# Redesigning a nanobody against FlgN

The target is the flagellar biosynthesis protein FlgN from Neptuniibacter.

Target sequence: MTEQQLTELNTLLEQGILLLESLNSIYDKELEALSSKDLDRLSDTTQEKMALLNRFHDFTLERVELLKSFGYNTEIGDYGLPDAVEENPSQRVTAEHYVVIKQHLKELQQKNKRNEQAIHRSQQNVTQLLAIVRGHKKQDQLYNKAGSSGLYKAQNRIGKA

Starting nanobody, numbered sequentially along the chain: QVQLVETGGGLVQAGGSLRLSCAASGRFFLLNIMAWFRQAPGTEREFVALILGNGRAIYADSVKGRFVISRDNDKNMAYLQMNSLKSEDTAIYYCGAREGLLLRGYDNPDEYDYWGQGTQVTVSS

Predicted structure:
Amino acid sequence: MTEQQLTELNTLLEQGILLLESLNSIYDKELEALSSKDLDRLSDTTQEKMALLNRFHDFTLERVELLKSFGYNTEIGDYGLPDAVEENPSQRVTAEHYVVIKQHLKELQQKNKRNEQAIHRSQQNVTQLLAIVRGHKKQDQLYNKAGSSGLYKAQNRIGKA
Amino acid sequence: QVQLVETGGGLVQAGGSLRLSCAASGRFFLLNIMAWFRQAPGTEREFVALILGNGRAIYADSVKGRFVISRDNDKNMAYLQMNSLKSEDTAIYYCGAREGLLLRGYDNPDEYDYWGQGTQVTVSS
């Protein structure tokens, strides 16, 4: 890999790190919105999260396209660069960027699990409260069929259909 | 959608200094590449400088060492400090923003998604 190719790749990886840092922050904001039970805040935070996830998806595609333009095989998942990349000081920077990226992805996986558990508990609480308000009816209606992620997103879509 | 507003243009004598500001609206300023371009009458927009969200900058050869680009991510601001100004620096200066992540085409104005209205810089000899 040439010095110019390494510079392009390292710049893209730095942008990916900024994206991942923003995603880590938005997952914390999502948990805060869930805890406060502020549906407007949660809706705004979910829109921001989706926009960041879309941009991160674009980052993964652009990384693959960039490596293809350098002549590397892109059929294999997120493998690093060929061995020739490892013998250059700029290759060490690239390797360090991949370490940081992997750390952020691990944190995101943990935060995603954390937030999904909080959403699931919120759905159960809403279901229980609706049953109490209605006097004893089994809660098998509006939101049980929407699935674990549907309460917050499907309500907006139901309003638009 | 991002809206960009440039300020700080004006008339200055050769050898002088001027600081341009670009206020950005919208989400995710940190993730946008911010750039300055300039256009003299009868020419195409010419790349001046860009700055990534992490503070890395790229300059056109014609301004390297005289101009300094910076950004304040908390205030959604980008700046261009122009020193040792020459008459050839006379142009309308435009702030541009780009959501794309690759630097490929960084000096091509068609690769930028948003533009301000521009601010006139005039350097008198």

Every structure and binding outcome here is a computed prediction, with no experiment behind it.

## E99→L

The first design replaces the nanobody's E99, in the CDR3 loop, which makes a backbone hydrogen bond with the target's R55. By the model's reckoning, the variant is a weaker binder than the template, the best design so far.

No reliable pose emerges. Leucine may forfeit a useful attraction between the negative glutamate and the positive arginine.

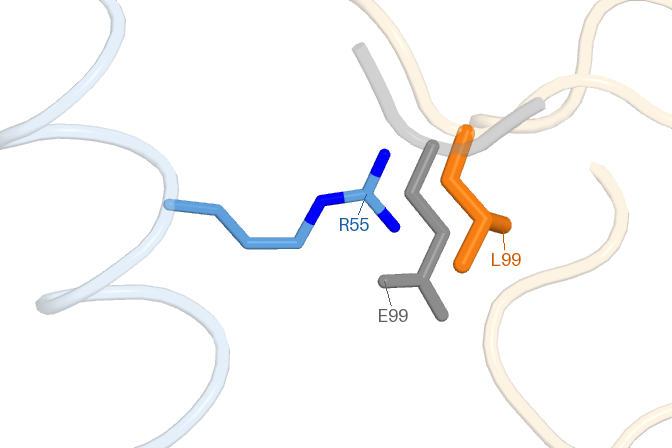
E99→L beside target R55, with the old side chain gray, the new one orange and target residues blue. Only one of the repeated predictions is pictured each time, with dashes for its possible hydrogen bonds; the discussion ignores those that don't recur across predictions.

## R27→E

In CDR1, R27 rests against the target's E48 and forms a salt bridge with it. My read on the prediction for R27→E: probably no real difference in affinity.

Glutamate puts like charges close together, yet the design holds up, suggesting that the salt bridge contributes little. The template keeps R27.

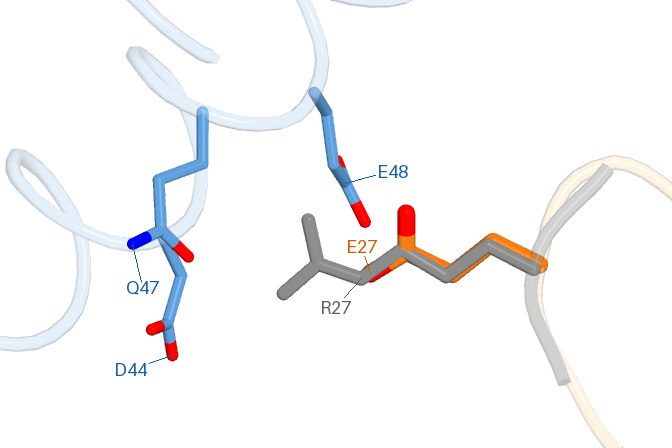
R27→E with target D44, Q47 and E48.

## G53→S

G53, in CDR2, just grazes the target's Q15 and L18. Introducing serine is predicted to impair binding severely.

The model cannot place this variant with confidence. Glycine has no side chain and allows unusual backbone angles, so serine may crowd the target or distort the loop.

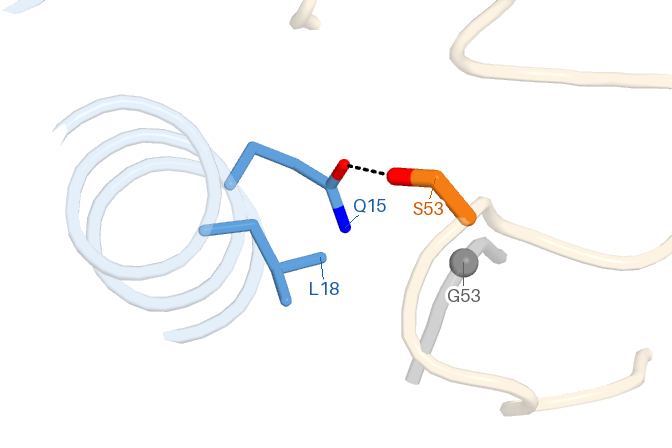
G53→S with target Q15 and L18.

## F28→Y

CDR1's F28 lies against the target's E48, A51 and L52. With tyrosine here, the computed verdict for binding is a large impairment.

There is no dependable pose to inspect. Tyrosine adds only a hydroxyl, but this largely nonpolar patch may offer it neither room nor a hydrogen-bonding partner.

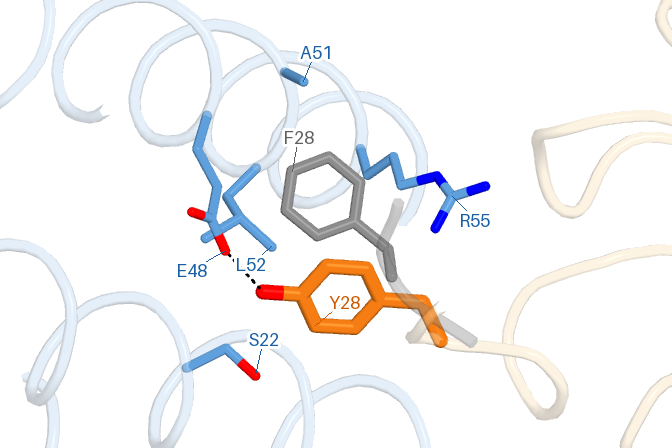
F28→Y with target S22, E48, A51, L52 and R55.

## L102→A

L102, in CDR3, nestles among the target's L12, E62 and L66. The model reckons the alanine variant a stronger binder, and it becomes the template.

Alanine only brushes L12 and E62. The binder also loses R27's salt bridge with E48, L31's backbone hydrogen bond with R55 and R104's hydrogen bond with S69. The contacts don't explain the gain, though a smaller residue might let the loop settle more comfortably.

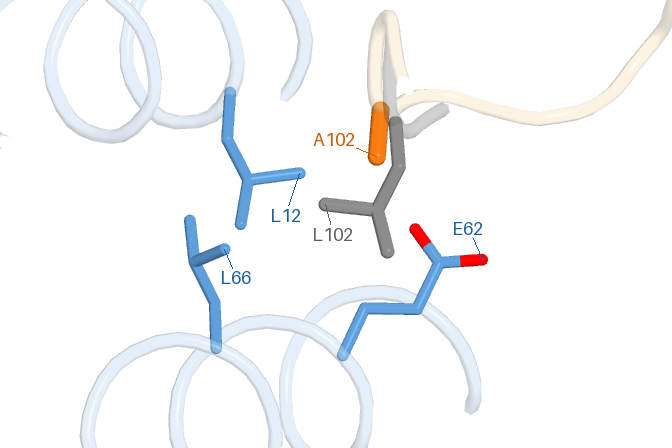
L102→A with target L12, E62 and L66.

## R27→Y

In the new template, R27 still leans on the target's E48. My read on the prediction for R27→Y: probably a large loss in affinity.

No trustworthy pose results. Since glutamate is tolerated in the starting design, losing the positive charge is an unlikely cause. A rigid, bulky ring may fit poorly where flexible, charged side chains can adapt.

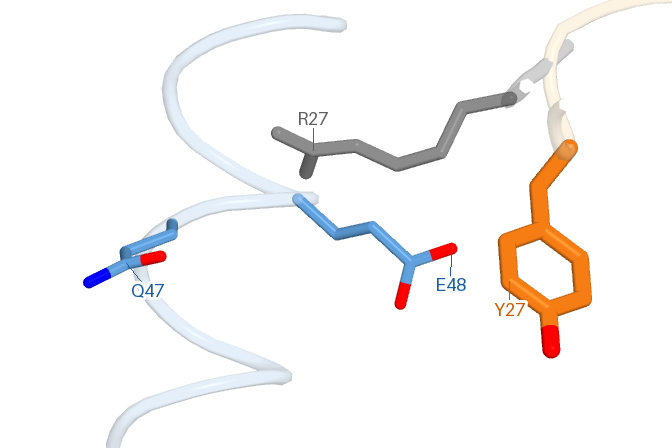
R27→Y laid onto the earlier design's pose, with target Q47 and E48.

## L101→T

CDR3's L101 now sits against the target's F59. Threonine at this position is predicted to impair binding.

T101 contacts Q15 and hydrogen-bonds to E62, and the binder's A102 gains a backbone hydrogen bond with E62. The packing against F59 disappears, however, and the new polar contacts apparently cannot make up for it.

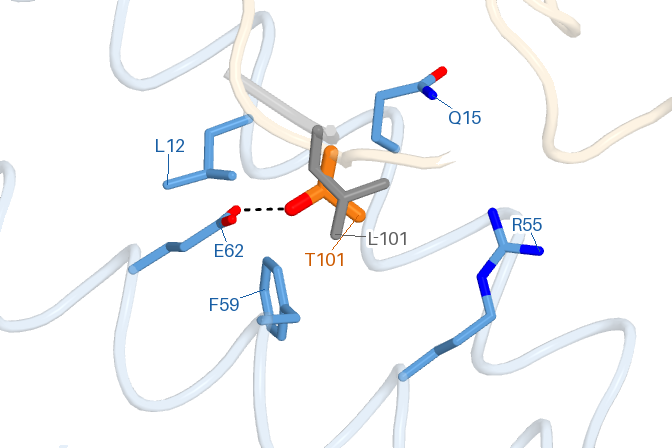
L101→T with target L12, Q15, R55, F59 and E62.

## L101→F

This design swaps the same leucine, with its contact to the target's F59, for phenylalanine. The computed verdict is improved binding, and F101 joins A102 in the template.

F101 reaches L12, Q15, L19, R55, D58, F59 and E62, and makes a backbone hydrogen bond with E62. Elsewhere in the binder, L31 recovers its backbone bond with R55, L52 meets Q15, and A102 gains a backbone bond with E62. The ring probably fills a space that leucine only partly occupies and threonine fills even less.

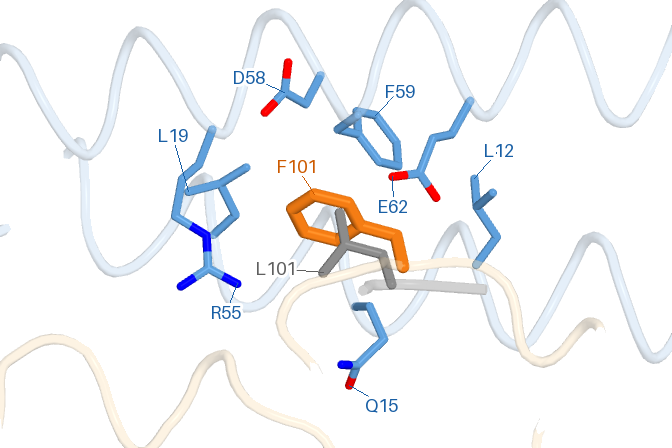
L101→F with target L12, Q15, L19, R55, D58, F59 and E62.

## E99→L with F101 and A102 in place

E99 now packs against the target's R55 as well as making its backbone hydrogen bond. By the model's reckoning, the leucine variant binds more weakly than the template.

L99 keeps the hydrogen bond but loses the packing. With the same result in both backgrounds, the glutamate side chain itself seems to matter, perhaps through its charge.

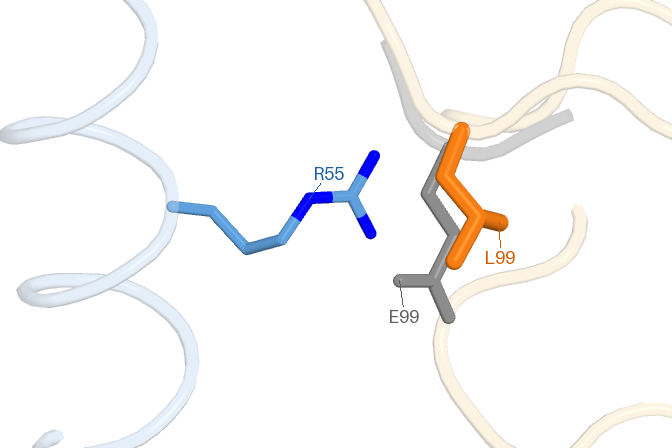
E99→L with target R55.

## L103→S

L103, in CDR3, touches the target's T11. My read on the modelled L103→S: probably much the same affinity.

Serine contacts L66 instead, and A102 gains a backbone hydrogen bond with Q15. The binder gives up L31's bond with R55, L52's contact with T11 and F101's packing against R55. These shifts may roughly cancel, and the template keeps L103.

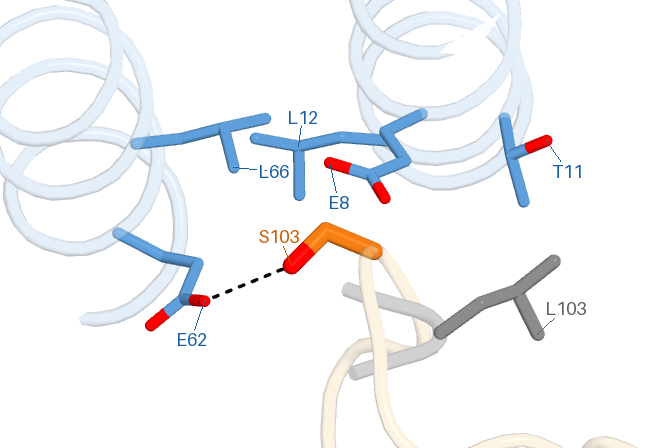
L103→S with target E8, T11, L12, E62 and L66.

## L30→Y

CDR1's L30 makes a hydrophobic contact with the target's L18. Placed in this binder, tyrosine is expected to impair binding.

Y30 leaves L18 to pack against S22 and hydrogen-bond with it. The binder's L31–R55 and R104–S69 hydrogen bonds to the target both vanish, hinting that the larger ring nudges the whole nanobody out of position.

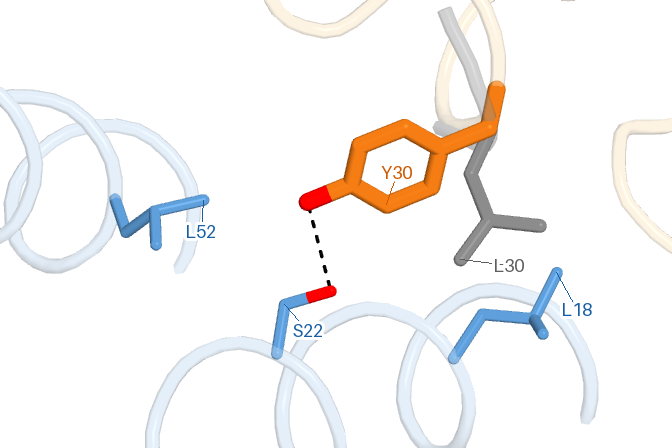
L30→Y with target L18, S22 and L52.

## G53→A

Here G53, in glancing contact with the target's Q15 and L18, gains a methyl group. The predicted verdict is a major impairment of binding.

As with serine, the pose is uncertain. That a small nonpolar replacement fares as poorly as a polar one points to limited space or a backbone shape that needs glycine.

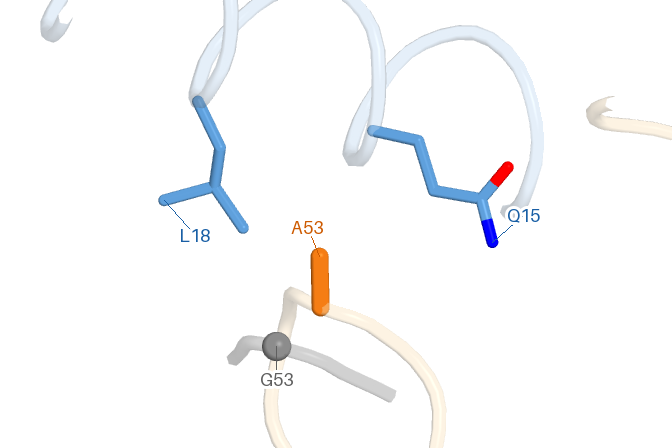
G53→A with target Q15 and L18.

## R56→A

R56, in CDR2, hydrogen-bonds to the target's T11 and forms a salt bridge with E14. The model reckons the alanine variant a far weaker binder.

A56 has no lasting contact with the target, and the binder's R104 loses its hydrogen bond with S69. Arginine's reach and polar tip probably anchor CDR2 to this helix in a way a methyl group cannot.

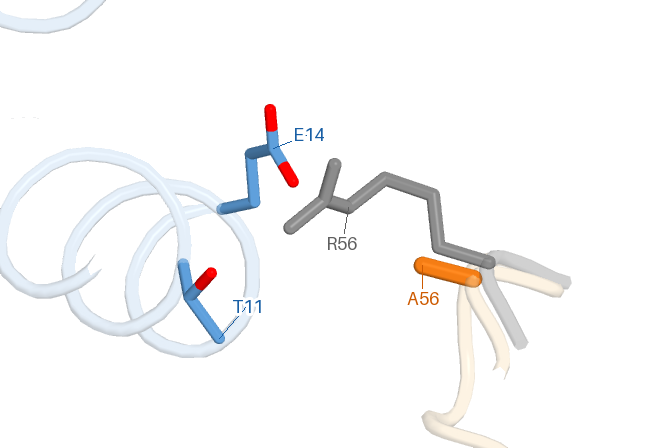
R56→A with target T11 and E14.

## L30→P

This design puts proline in place of L30, which rests on the target's L18. My read on the prediction: probably a loss in affinity.

P30 only skims L18. Besides thinning that contact, proline restricts the backbone and removes its amide hydrogen, which may disturb CDR1.

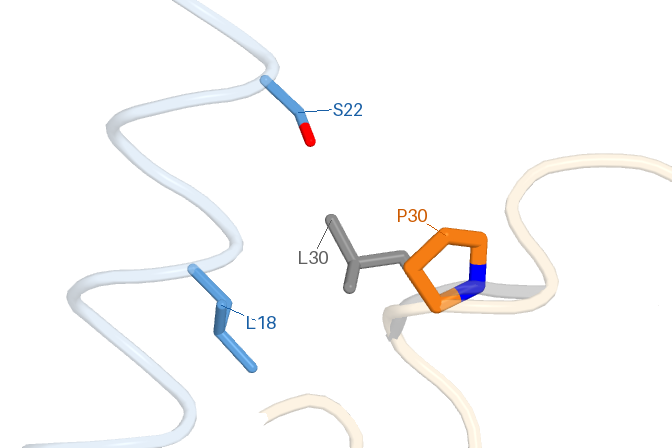
L30→P with target L18 and S22.

## G100→R

G100, in CDR3, has only a faint contact with the target's E62. Introducing arginine is predicted to improve binding, so R100 enters the template.

R100 lies along E62 and forms a salt bridge with E65. The binder's F101 gains a backbone hydrogen bond with Q15 but stops packing against L12, and its L52 leaves T11. A long, positive side chain plausibly suits this acidic stretch of helix.

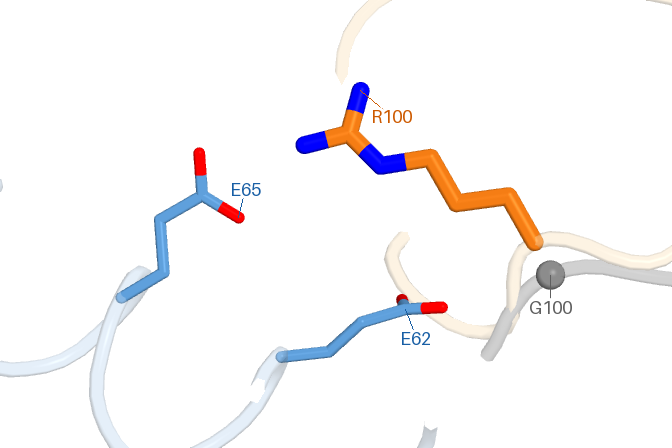
G100→R with target E62 and E65.

## R100→N

Asparagine now replaces R100, which packs against the target's E62 and pairs with E65. The computed verdict is heavily impaired binding.

N100 hardly reaches E62, the salt bridge is gone, and F101 loses both its backbone bond with Q15 and its packing against E62. A short, neutral side chain seems a poor match here and may unsettle its neighbor too.

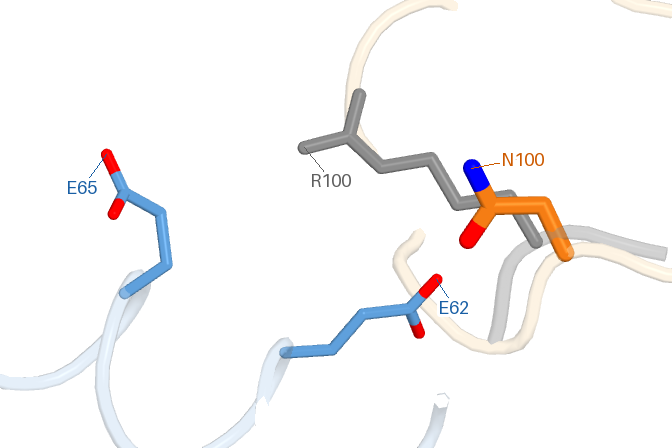
R100→N with target E62 and E65.

## L30→V

L30, the partner of the target's L18, is shortened to valine. By the model's reckoning, the variant is about as good a binder as the template, which keeps its leucine.

V30 makes only light contact with L18 and S22. Tight packing here therefore looks optional, and proline's penalty more likely comes from its backbone constraints.

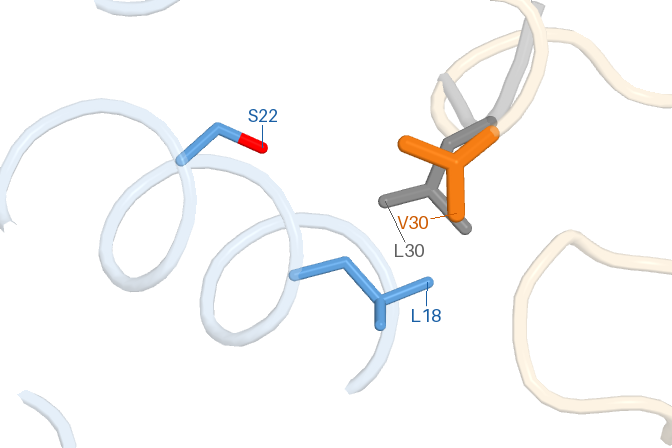
L30→V with target L18 and S22.

## R100→K

Lysine takes the place of R100, with its packing against the target's E62 and salt bridge with E65. My read on the prediction: probably no real change in affinity, so R100 stays.

K100 merely brushes E62 and shows no salt bridge. Set beside asparagine and glycine, this suggests that positive charge near the acidic patch matters more than any particular pairing.

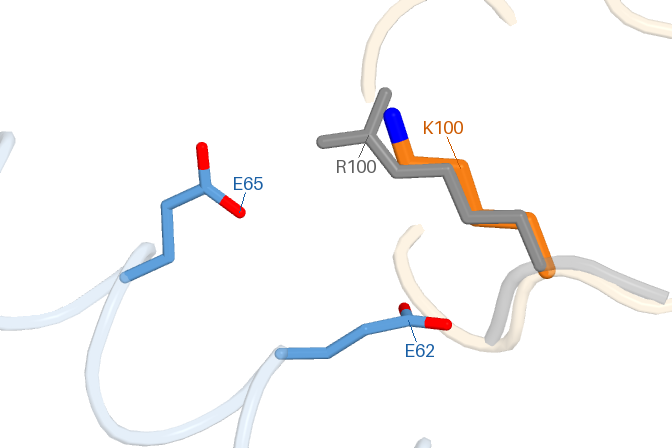
R100→K with target E62 and E65.

## The final design

The best design overall carries G100→R + L101→F + L102→A, all in CDR3. It has a confidently modelled interface and is predicted to bind far better than the starting nanobody.

Final sequence: QVQLVETGGGLVQAGGSLRLSCAASGRFFLLNIMAWFRQAPGTEREFVALILGNGRAIYADSVKGRFVISRDNDKNMAYLQMNSLKSEDTAIYYCGARERFALRGYDNPDEYDYWGQGTQVTVSS

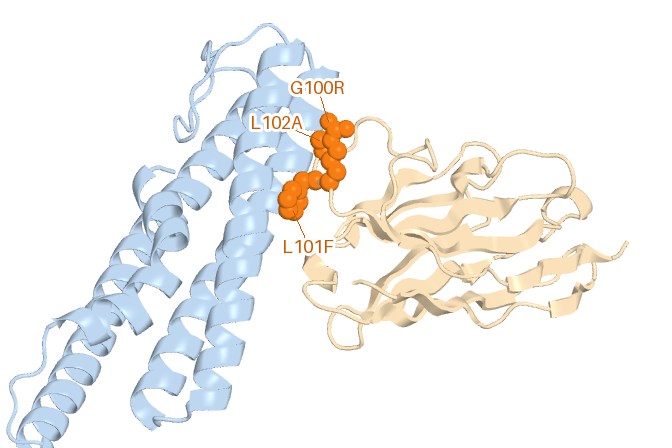
The final complex, with the target pale blue, the binder pale orange and the changed side chains as orange spheres.

## What FlgN wants from a binder

In CDR3, the predictions favor a long, positive side chain at 100, either arginine or lysine, facing the target's E62 and E65. They prefer phenylalanine at 101, among the target's Q15, L19, R55, F59 and E62, with a small alanine beside it at 102. Glutamate suits position 99, next to the target's R55, while 103 accepts leucine or serine.

In the other loops, they favor keeping F28 against the target's E48, A51 and L52, G53 beside Q15 and L18, and R56 reaching toward T11 and E14. Position 30 takes a modest aliphatic residue, leucine or valine, and 27 tolerates either charge. The binder's L31, N32, N54 and R104 also contact the target, but their replacements are untested.

The changes the predictions most disfavor are tyrosine at 27 or 28, even a small side chain at 53, alanine at 56 and asparagine at 100. Leucine at 99, threonine at 101 and tyrosine or proline at 30 carry smaller computed penalties and are also best avoided.